# Fitting a nanobody to a PadR regulator

The surface covered by this nanobody combines a patch of helices with a neighbouring pair of strands, and it offers aromatic rings, basic side chains and exposed backbone. It belongs to the transcription regulator PadR N-terminal domain-containing protein from Actinomycetes.

Target sequence: MTEKPRFPASWQRAVLPLLLLDQLAAGPAHGYAIAKALESRGFDPFKGATLYPALAKLESSGAVSTTWEEGQGGPGRKVYELTSSGRAELADHKRLFSDFAKLAGS

Starting nanobody: EVQLVESGGGLVQPGGSLTLSCAASGSLLDMVSLAWYRQAPGKKRELVAGIIGESDTRYMDSVKGRFTISRDNAKNSVYLQMNSLRAEDTAVYYCAASEWEDLSDFEYWGQGTLVTVSS

This is the structural model for those sequences.
């Protein structure tokens, strides 16, 4: 059972790239599924207009890749997947965030 | 909220051209996906053309090279240019908009505009 954290919105936006990498470590996902997964973890709801620019930046840097998933009953959707570079970035940034939190909270 | 209103449908001969317009009453800036769907009598509604973001366009195979989707955020509008029209293009055409990168599931729909291609 998760507590309902009340973190500042600006903190959540600042760490959104890390949250996206972490969410994609569980497997490929489309944007709506990522947004819902983050919401279920207690983060504020992210709009697509906020989420997709952050994903595009990660794709531009090579941390994620995209494919078009053909729908069985529809035309399809864009799916994001973590690259090997993205997995390395995730591991490094999780460590850096942990160190940052200890420093900022001391 | 976004309300969508299509226009530009009508009767046209095979080989002719039409431009469909879709005017939004709200801002399209938060809409990541825009699309035109069509539904012919007795058939399932089907995607004709979609655009994700600014330039990622998708077309059903039968309209590729004949139809062009575009968006104009300044005019808060979506367009479908239809060239080389065929009888099989006869349908009610619907404009759709979504916050998500998914061309199969849209939150906002227009009421449709009828296109009839007949000699």
């Amino acid at each position: 059972m998760t507590e309902k954290p009340r973190f500042p919105a600006s903190w959540q936006r600042a760490v959104l790239p890390l949250l996206l990498l972490d969410q994609l470590a569980a497997g490929p996902a489309h944007g709506y599924a990522i947004a819902k997964a983050l919401e279920s973890r207690g983060f504020d709801p992210f709009k697509g207009a906020t989420l997709y620019p952050a994903l595009a930046k990660l794709e531009s840097s090579g941390a994620v890749s995209t494919t078009w998933e053909e729908g069985q009953g529809g035309p399809g959707r864009k799916v994001y997947e973590l690259t090997s570079s993205g997995r390395a970035e995730l591991a490094d940034h999780k460590r850096l965030f942990s160190d940052f939190a200890k420093l900022a909270g001391s | 909220e976004v309300q969508l209103v299509e226009s530009g449908g009508g009767l046209v001969q095979p080989g002719g051209s039409l431009t469909l317009s879709c005017a939004a009453s709200g801002s399209l800036l938060d809409m990541v996906s825009l699309a035109w769907y069509r539904q012919a009598p007795g058939k399932k509604r089907e995607l004709v053309a979609g655009i994700i973001g600014e330039s990622d366009t998708r077309y059903m195979d039968s309209v590729k090279g004949r139809f062009t989707i575009s968006r104009d955020n300044a005019k808060n509008s979506v367009y479908l240019q239809m060239n080389s029209l065929r009888a099989e293009d006869t349908a009610v055409y619907y404009c759709a908009a979504s916050e998500w990168e998914d061309l199969s599931d849209f939150e906002y729909w227009g009421q449709g505009t009828l296109v009839t291609v007949s000699s």

All structures and binding effects described here are computed, and none has been measured. Numbering runs sequentially along each chain, without an antibody scheme. Mutations are always in the binder, and each variant is built from and compared with the reference, the best design so far.

## CDR3 and the edge of CDR2

What does E101G do? In CDR3, Glu101 lies against the target's Tyr52, Lys78 and Tyr80 and forms hydrogen bonds with each.

Prediction: The variant is a poorer predicted binder. Gly101 keeps only the backbone hydrogen bond to target Tyr52, and binder Trp100 loses target Gly31. Lost packing and a more flexible loop probably both contribute.

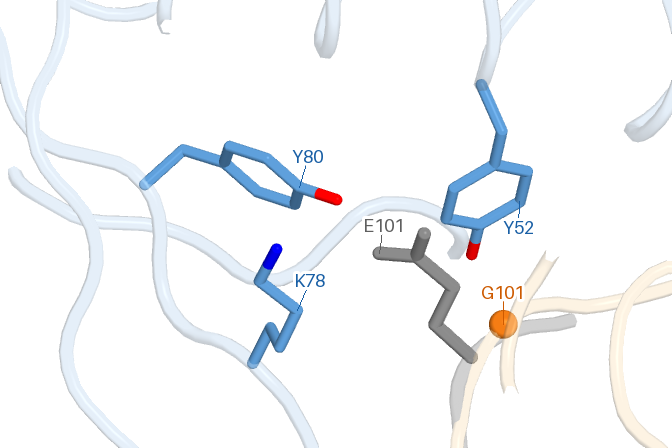
E101G beside target Tyr52, Lys78 and Tyr80, with the old side chain gray, the new residue orange and the target blue. Throughout, dashed lines are the polar contacts of just the one model drawn; the text goes by what most predictions agree on, which may be fewer bonds.

How does R58N fare, given that Arg58 in CDR2 rests against target Trp68?

Prediction: It gives a poorer predicted binder. Asn58 meets target Pro75 instead, and a new salt bridge from binder Asp30 to target Lys47 apparently cannot make up for leaving the tryptophan.

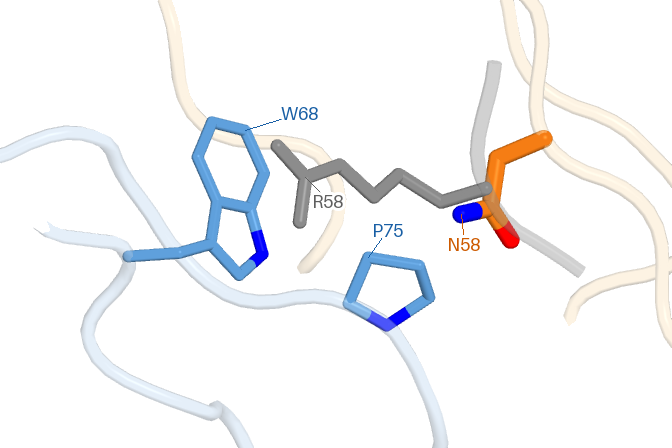
R58N with target Trp68 and Pro75.

Binder Leu103 also touches target Trp68, while its backbone pairs with that of target Gly76. What follows from L103N?

Prediction: A poorer predicted binder results. Asn103 only grazes target Pro75, and binder Glu101 loses target Lys78, although the framework gains contacts. Leucine's nonpolar bulk may be what seats this stretch of CDR3 along the strands.

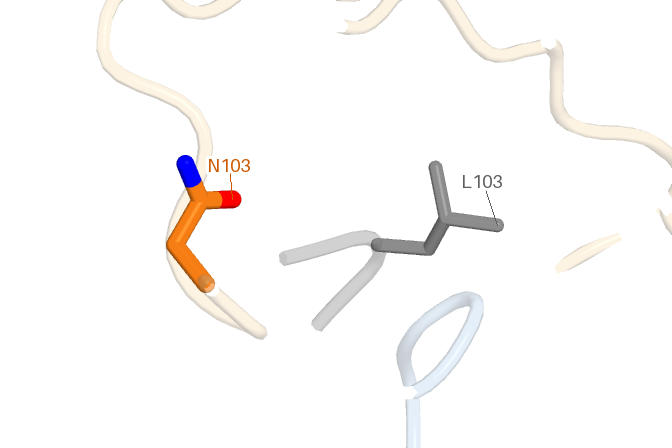
L103N, with the old binder overlaid on the new pose.

What about W100I+L103Q+S104L? Besides Leu103, this changes Trp100, which lies among target Gly31, Tyr32, Ala35, Gly48 and Tyr52, and Ser104, which touches target Gly74 and Pro75.

Prediction: This is a far poorer predicted binder, with no reliable placement on the target. Losing two hydrophobic contacts is a plausible cause, but the mutations cannot be judged separately.

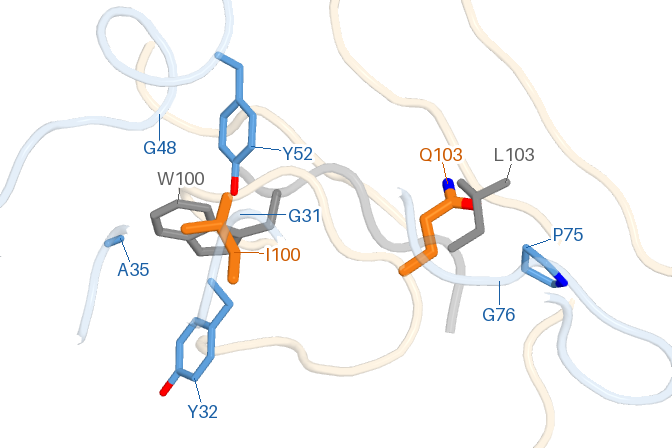
W100I+L103Q near target residues including Tyr32, Tyr52 and Pro75.

What happens with R58V+E101H+L103M, which replaces two neighbours of target Trp68 and the glutamate bonded to target Tyr80?

Prediction: The combination is a much poorer predicted binder. Its modelled complex is too uncertain to show which change matters.

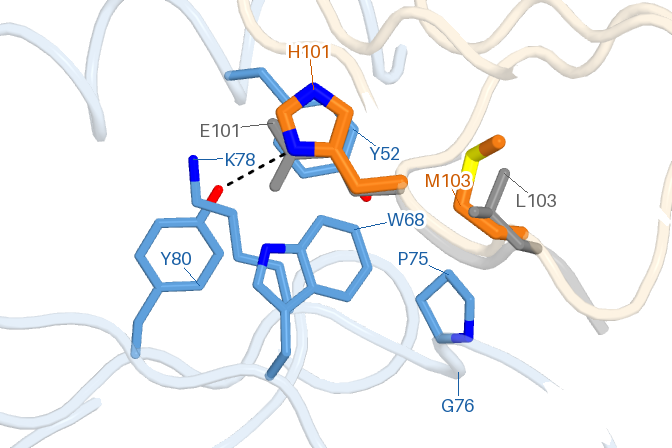
E101H+L103M with target residues including Tyr52, Trp68, Lys78 and Tyr80.

## The base of CDR3 and its neighbours

Binder Ser98 has no consistent contact with the target. How does S98T compare?

Prediction: It is a better predicted binder and becomes the reference. Thr98 also stays off the target, while binder Asp30 gains a salt bridge to target Lys47. The branched side chain might steady the loop, but the contacts alone do not explain the gain.

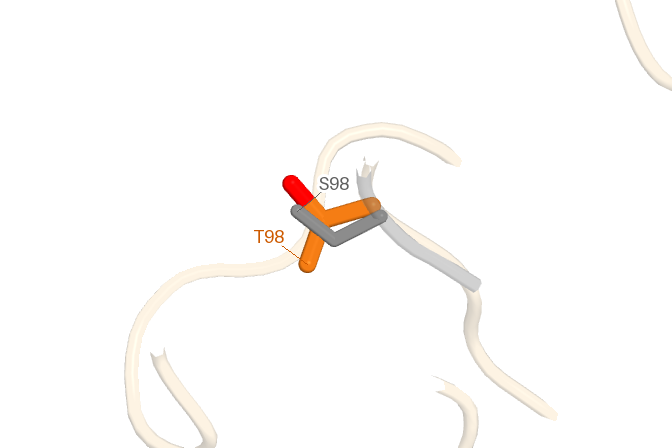
S98T in the binder.

What does W100A do on its own, removing the ring that lies against the target's helices around Tyr32 and Gly48?

Prediction: The result is a far poorer predicted binder that finds no dependable position. A methyl group presumably cannot cover the surface that the broad indole ring does.

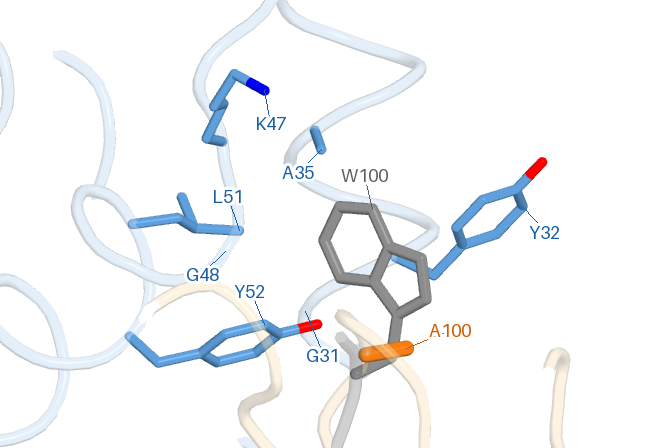
W100A amid target residues including Tyr32, Ala35, Gly48 and Tyr52.

How does R58H+E101P+E107D fare? Arg58 touches target Trp68, Glu101 engages target Tyr52, Lys78 and Tyr80, and Glu107 has no lasting partner on the target.

Prediction: It is a comparable predicted binder, so the reference stays. His58 retains Trp68, and Pro101 keeps the packing and the backbone bond to Lys78, though not the other hydrogen bonds. The mutations could each be neutral or could offset one another.

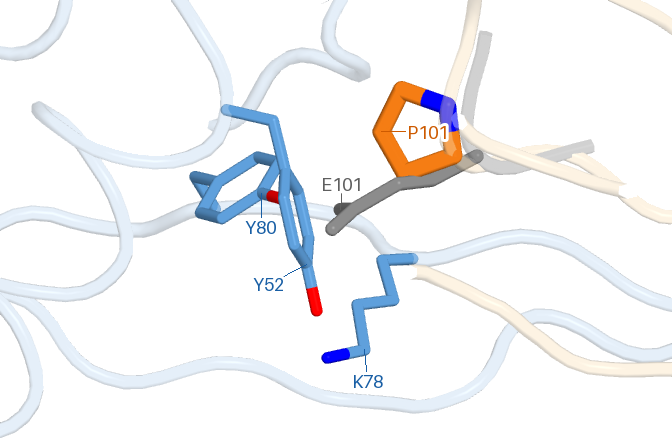
E101P against target Tyr52, Lys78 and Tyr80.

In the reference, Glu99 forms a hydrogen bond with the backbone of target Gly48. What comes of shortening it with E99D?

Prediction: The variant is a far poorer predicted binder. Asp99 keeps that bond, the bridge from binder Asp30 to target Lys47 disappears, and binder Ser104 gains a bond to target Gly76. The shorter reach may strain the loop, though these contacts hardly account for so large a drop.

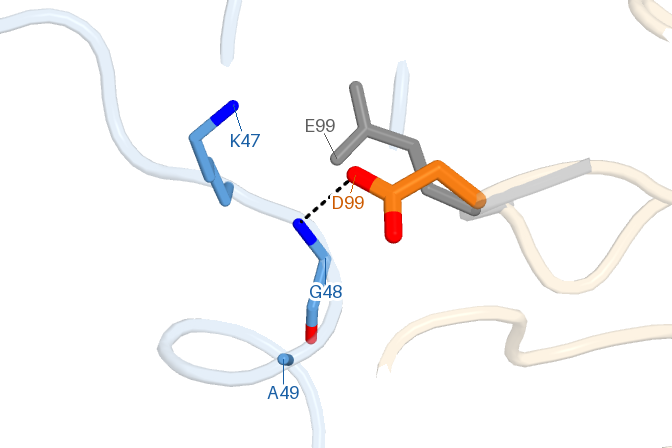
E99D beside target Lys47, Gly48 and Ala49.

## Across the three CDRs

What if R58I puts a branched hydrocarbon where arginine meets target Trp68?

Prediction: Isoleucine makes a poorer predicted binder. It contacts target Pro75 in place of Trp68, and binder Leu103 now touches that proline too. Hydrophobicity seems insufficient without a shape that reaches the ring.

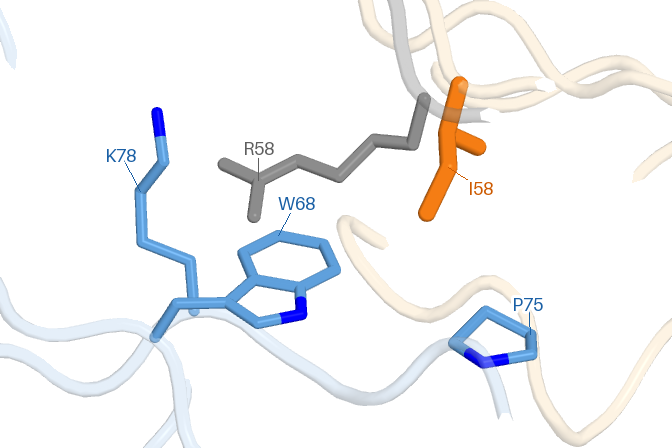
R58I with target Trp68, Pro75 and Lys78.

What is the effect of E99T+E101L+L103T, at residues that bond to target Gly48, Tyr80 and Gly76, respectively?

Prediction: A much poorer predicted binder emerges, with no trustworthy docked arrangement. Several CDR3 interactions probably fail together, and no single mutation can be blamed.

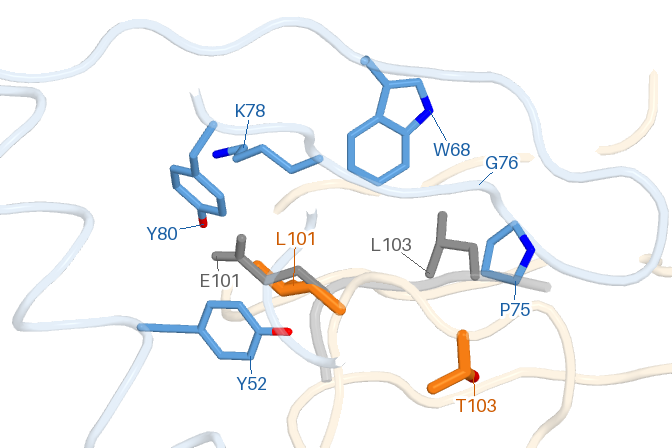
E101L+L103T near target residues including Tyr52, Trp68, Gly76 and Tyr80.

Binder Met31, Glu54 and Thr98 all lack persistent target contacts. Where does M31L+E54D+T98S leave the design?

Prediction: It is a poorer predicted binder. The new residues stay off the target, but binder Asp30 loses its bridge to target Lys47 and binder Glu99 its bond to target Gly48. Undoing S98T is a plausible cause, although the other mutations may contribute.

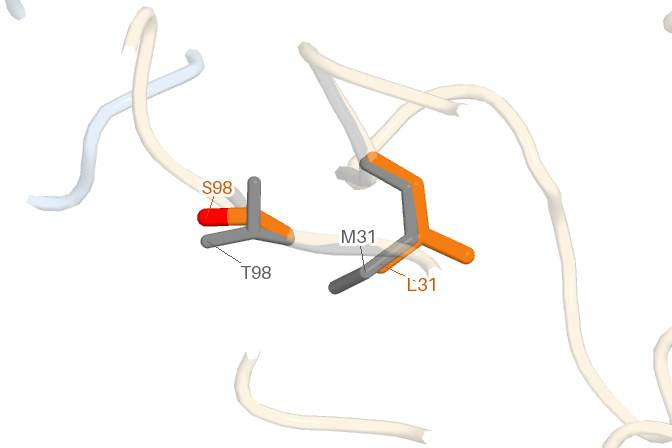
M31L+T98S in the binder.

With Thr98 in place, how does R58N fare at the contact with target Trp68?

Prediction: Again it yields a poorer predicted binder. Asn58 only brushes the tryptophan, suggesting that its small amide covers too little of the ring.

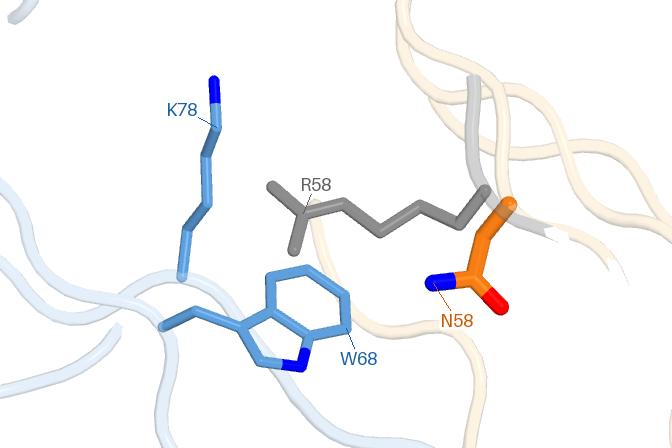
R58N beside target Trp68 and Lys78.

In CDR1, Asp30 forms a salt bridge with target Lys47. What does lengthening it with D30E do?

Prediction: The variant is about as good a predicted binder as the reference and is not carried forward. Glu30 preserves the bridge and also touches target Ala49, so this position appears to accept either length.

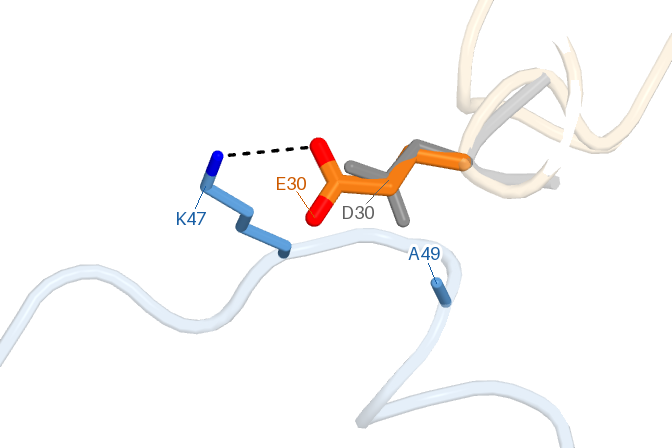
D30E with target Lys47 and Ala49.

## Along the target's strands

E101D keeps the charge but shortens the residue lying against target Tyr52, Lys78 and Tyr80. How does the design respond?

Prediction: It becomes a far poorer predicted binder and cannot be placed reliably. Since glycine costs less and proline is tolerated in combination, lost reach is unlikely to be the whole reason. Aspartate may hold its charge where it is poorly accommodated, or disturb the backbone pairing.

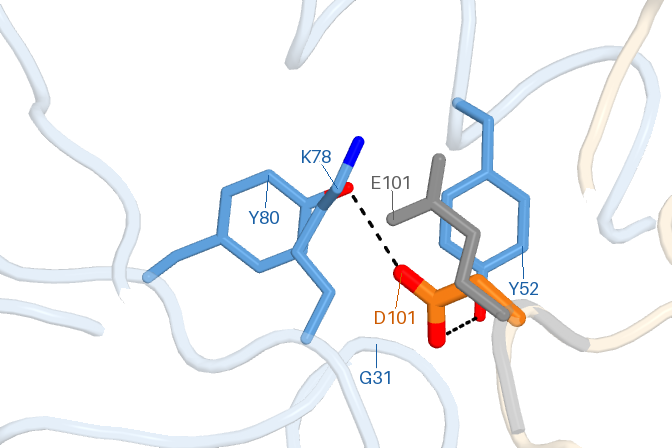
E101D among target Gly31, Tyr52, Lys78 and Tyr80.

What about D102E+L103H+S104L? In the reference, Asp102 touches target Arg77, Leu103 engages target Trp68 and Gly76, and Ser104 meets target Pro75.

Prediction: This is a much poorer predicted binder, and the nanobody shifts. Glu102 reaches target His30, Gly31 and Tyr52, His103 just skims target Tyr32, and Leu104 has no regular partner. The backbone bonds to target Gly76 and Lys78 vanish, suggesting that the combined changes pull CDR3 out of register.

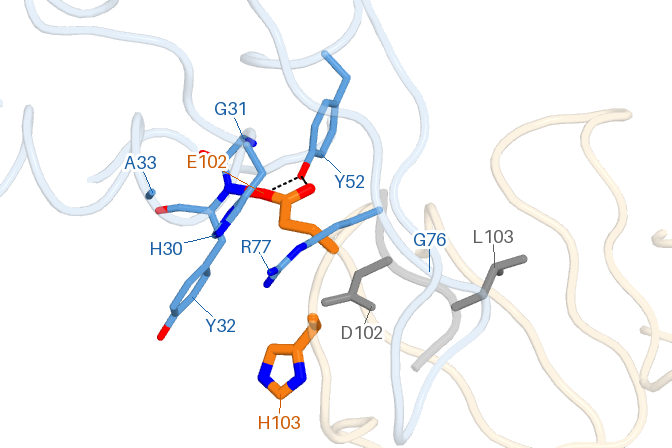
D102E+L103H with target residues including His30, Tyr32, Tyr52 and Arg77.

How does R58H fare alone, replacing the arginine beside target Trp68?

Prediction: Histidine gives a better predicted binder, and the new reference carries S98T+R58H. His58 keeps the Trp68 contact, while the bridge from binder Asp30 to target Lys47 is lost. A compact, flat ring may suit the indole better than flexible arginine does. The result also suggests that E101P+E107D cancels this benefit in the earlier combination.

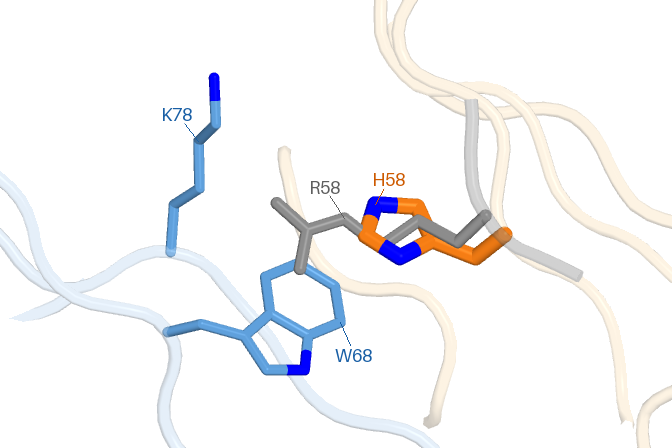
R58H next to target Trp68 and Lys78.

What follows from I52V+D105N+F106M? Binder Ile52 touches target Trp68, whereas Asp105 and Phe106 make no sustained target contact.

Prediction: The variant is a better predicted binder and becomes the reference. Val52 meets target Tyr52 as well as Trp68, Asn105 lightly touches target Arg77, and Met106 stays off the target. Binder Ser104 gains hydrogen bonds to the backbone of target Pro75 and Gly76, and binder Glu99 settles against target Gly48. Meanwhile, target Tyr52 loses its contact with binder Trp100 and its hydrogen bond to binder Glu101. The loop may sit more snugly on the strands, but no one mutation can take the credit.

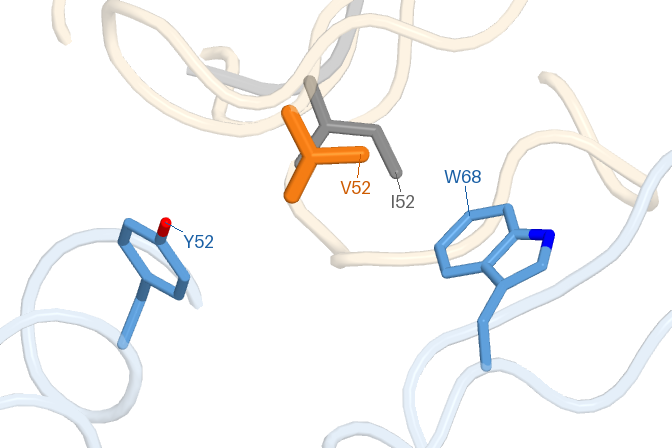
I52V with target Tyr52 and Trp68.

## The whole interface

The best design carries I52V+R58H+S98T+D105N+F106M. It is a far better predicted binder than the starting nanobody, and its interface is modelled with confidence.

Final sequence: EVQLVESGGGLVQPGGSLTLSCAASGSLLDMVSLAWYRQAPGKKRELVAGIVGESDTHYMDSVKGRFTISRDNAKNSVYLQMNSLRAEDTAVYYCAATEWEDLSNMEYWGQGTLVTVSS

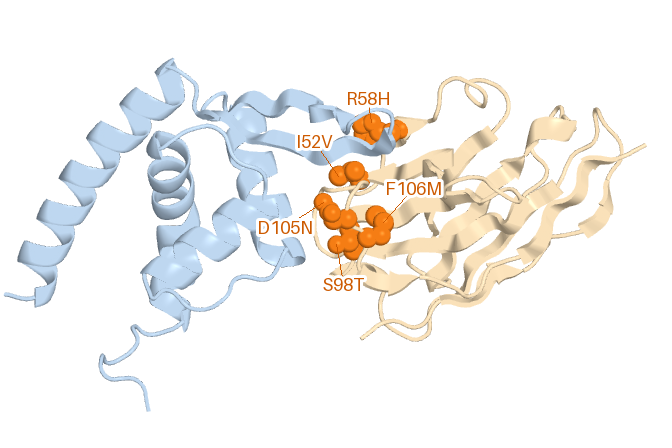
The final complex, with the target pale blue, the binder pale orange and the side chains that differ from the start as orange spheres.

The predictions favor a CDR3 that spans the target's helices and strands. On the helical side, that means a large aromatic residue, Trp100, and a full-length glutamate at binder position 99 reaching target Gly48. On the strand side, binder Glu101 and Leu103 pair their backbones with target Lys78 and Gly76, while the glutamate bonds to target Tyr80 and the nonpolar leucine covers target Trp68.

Around this core, the predictions favor a flat side chain at binder position 58, with histidine ahead of arginine, and threonine at 98. Binder Val52, Asn105 and Met106 are supported only as a set. Either acidic residue serves at binder position 30, whose salt bridge appears dispensable.

The changes to avoid in the binder are shrinking Trp100, shortening Glu99 or Glu101 to aspartate, and placing glycine at 101, a polar residue at 103, or asparagine or isoleucine at 58. In these models, keeping a residue's charge is no guarantee of keeping its fit.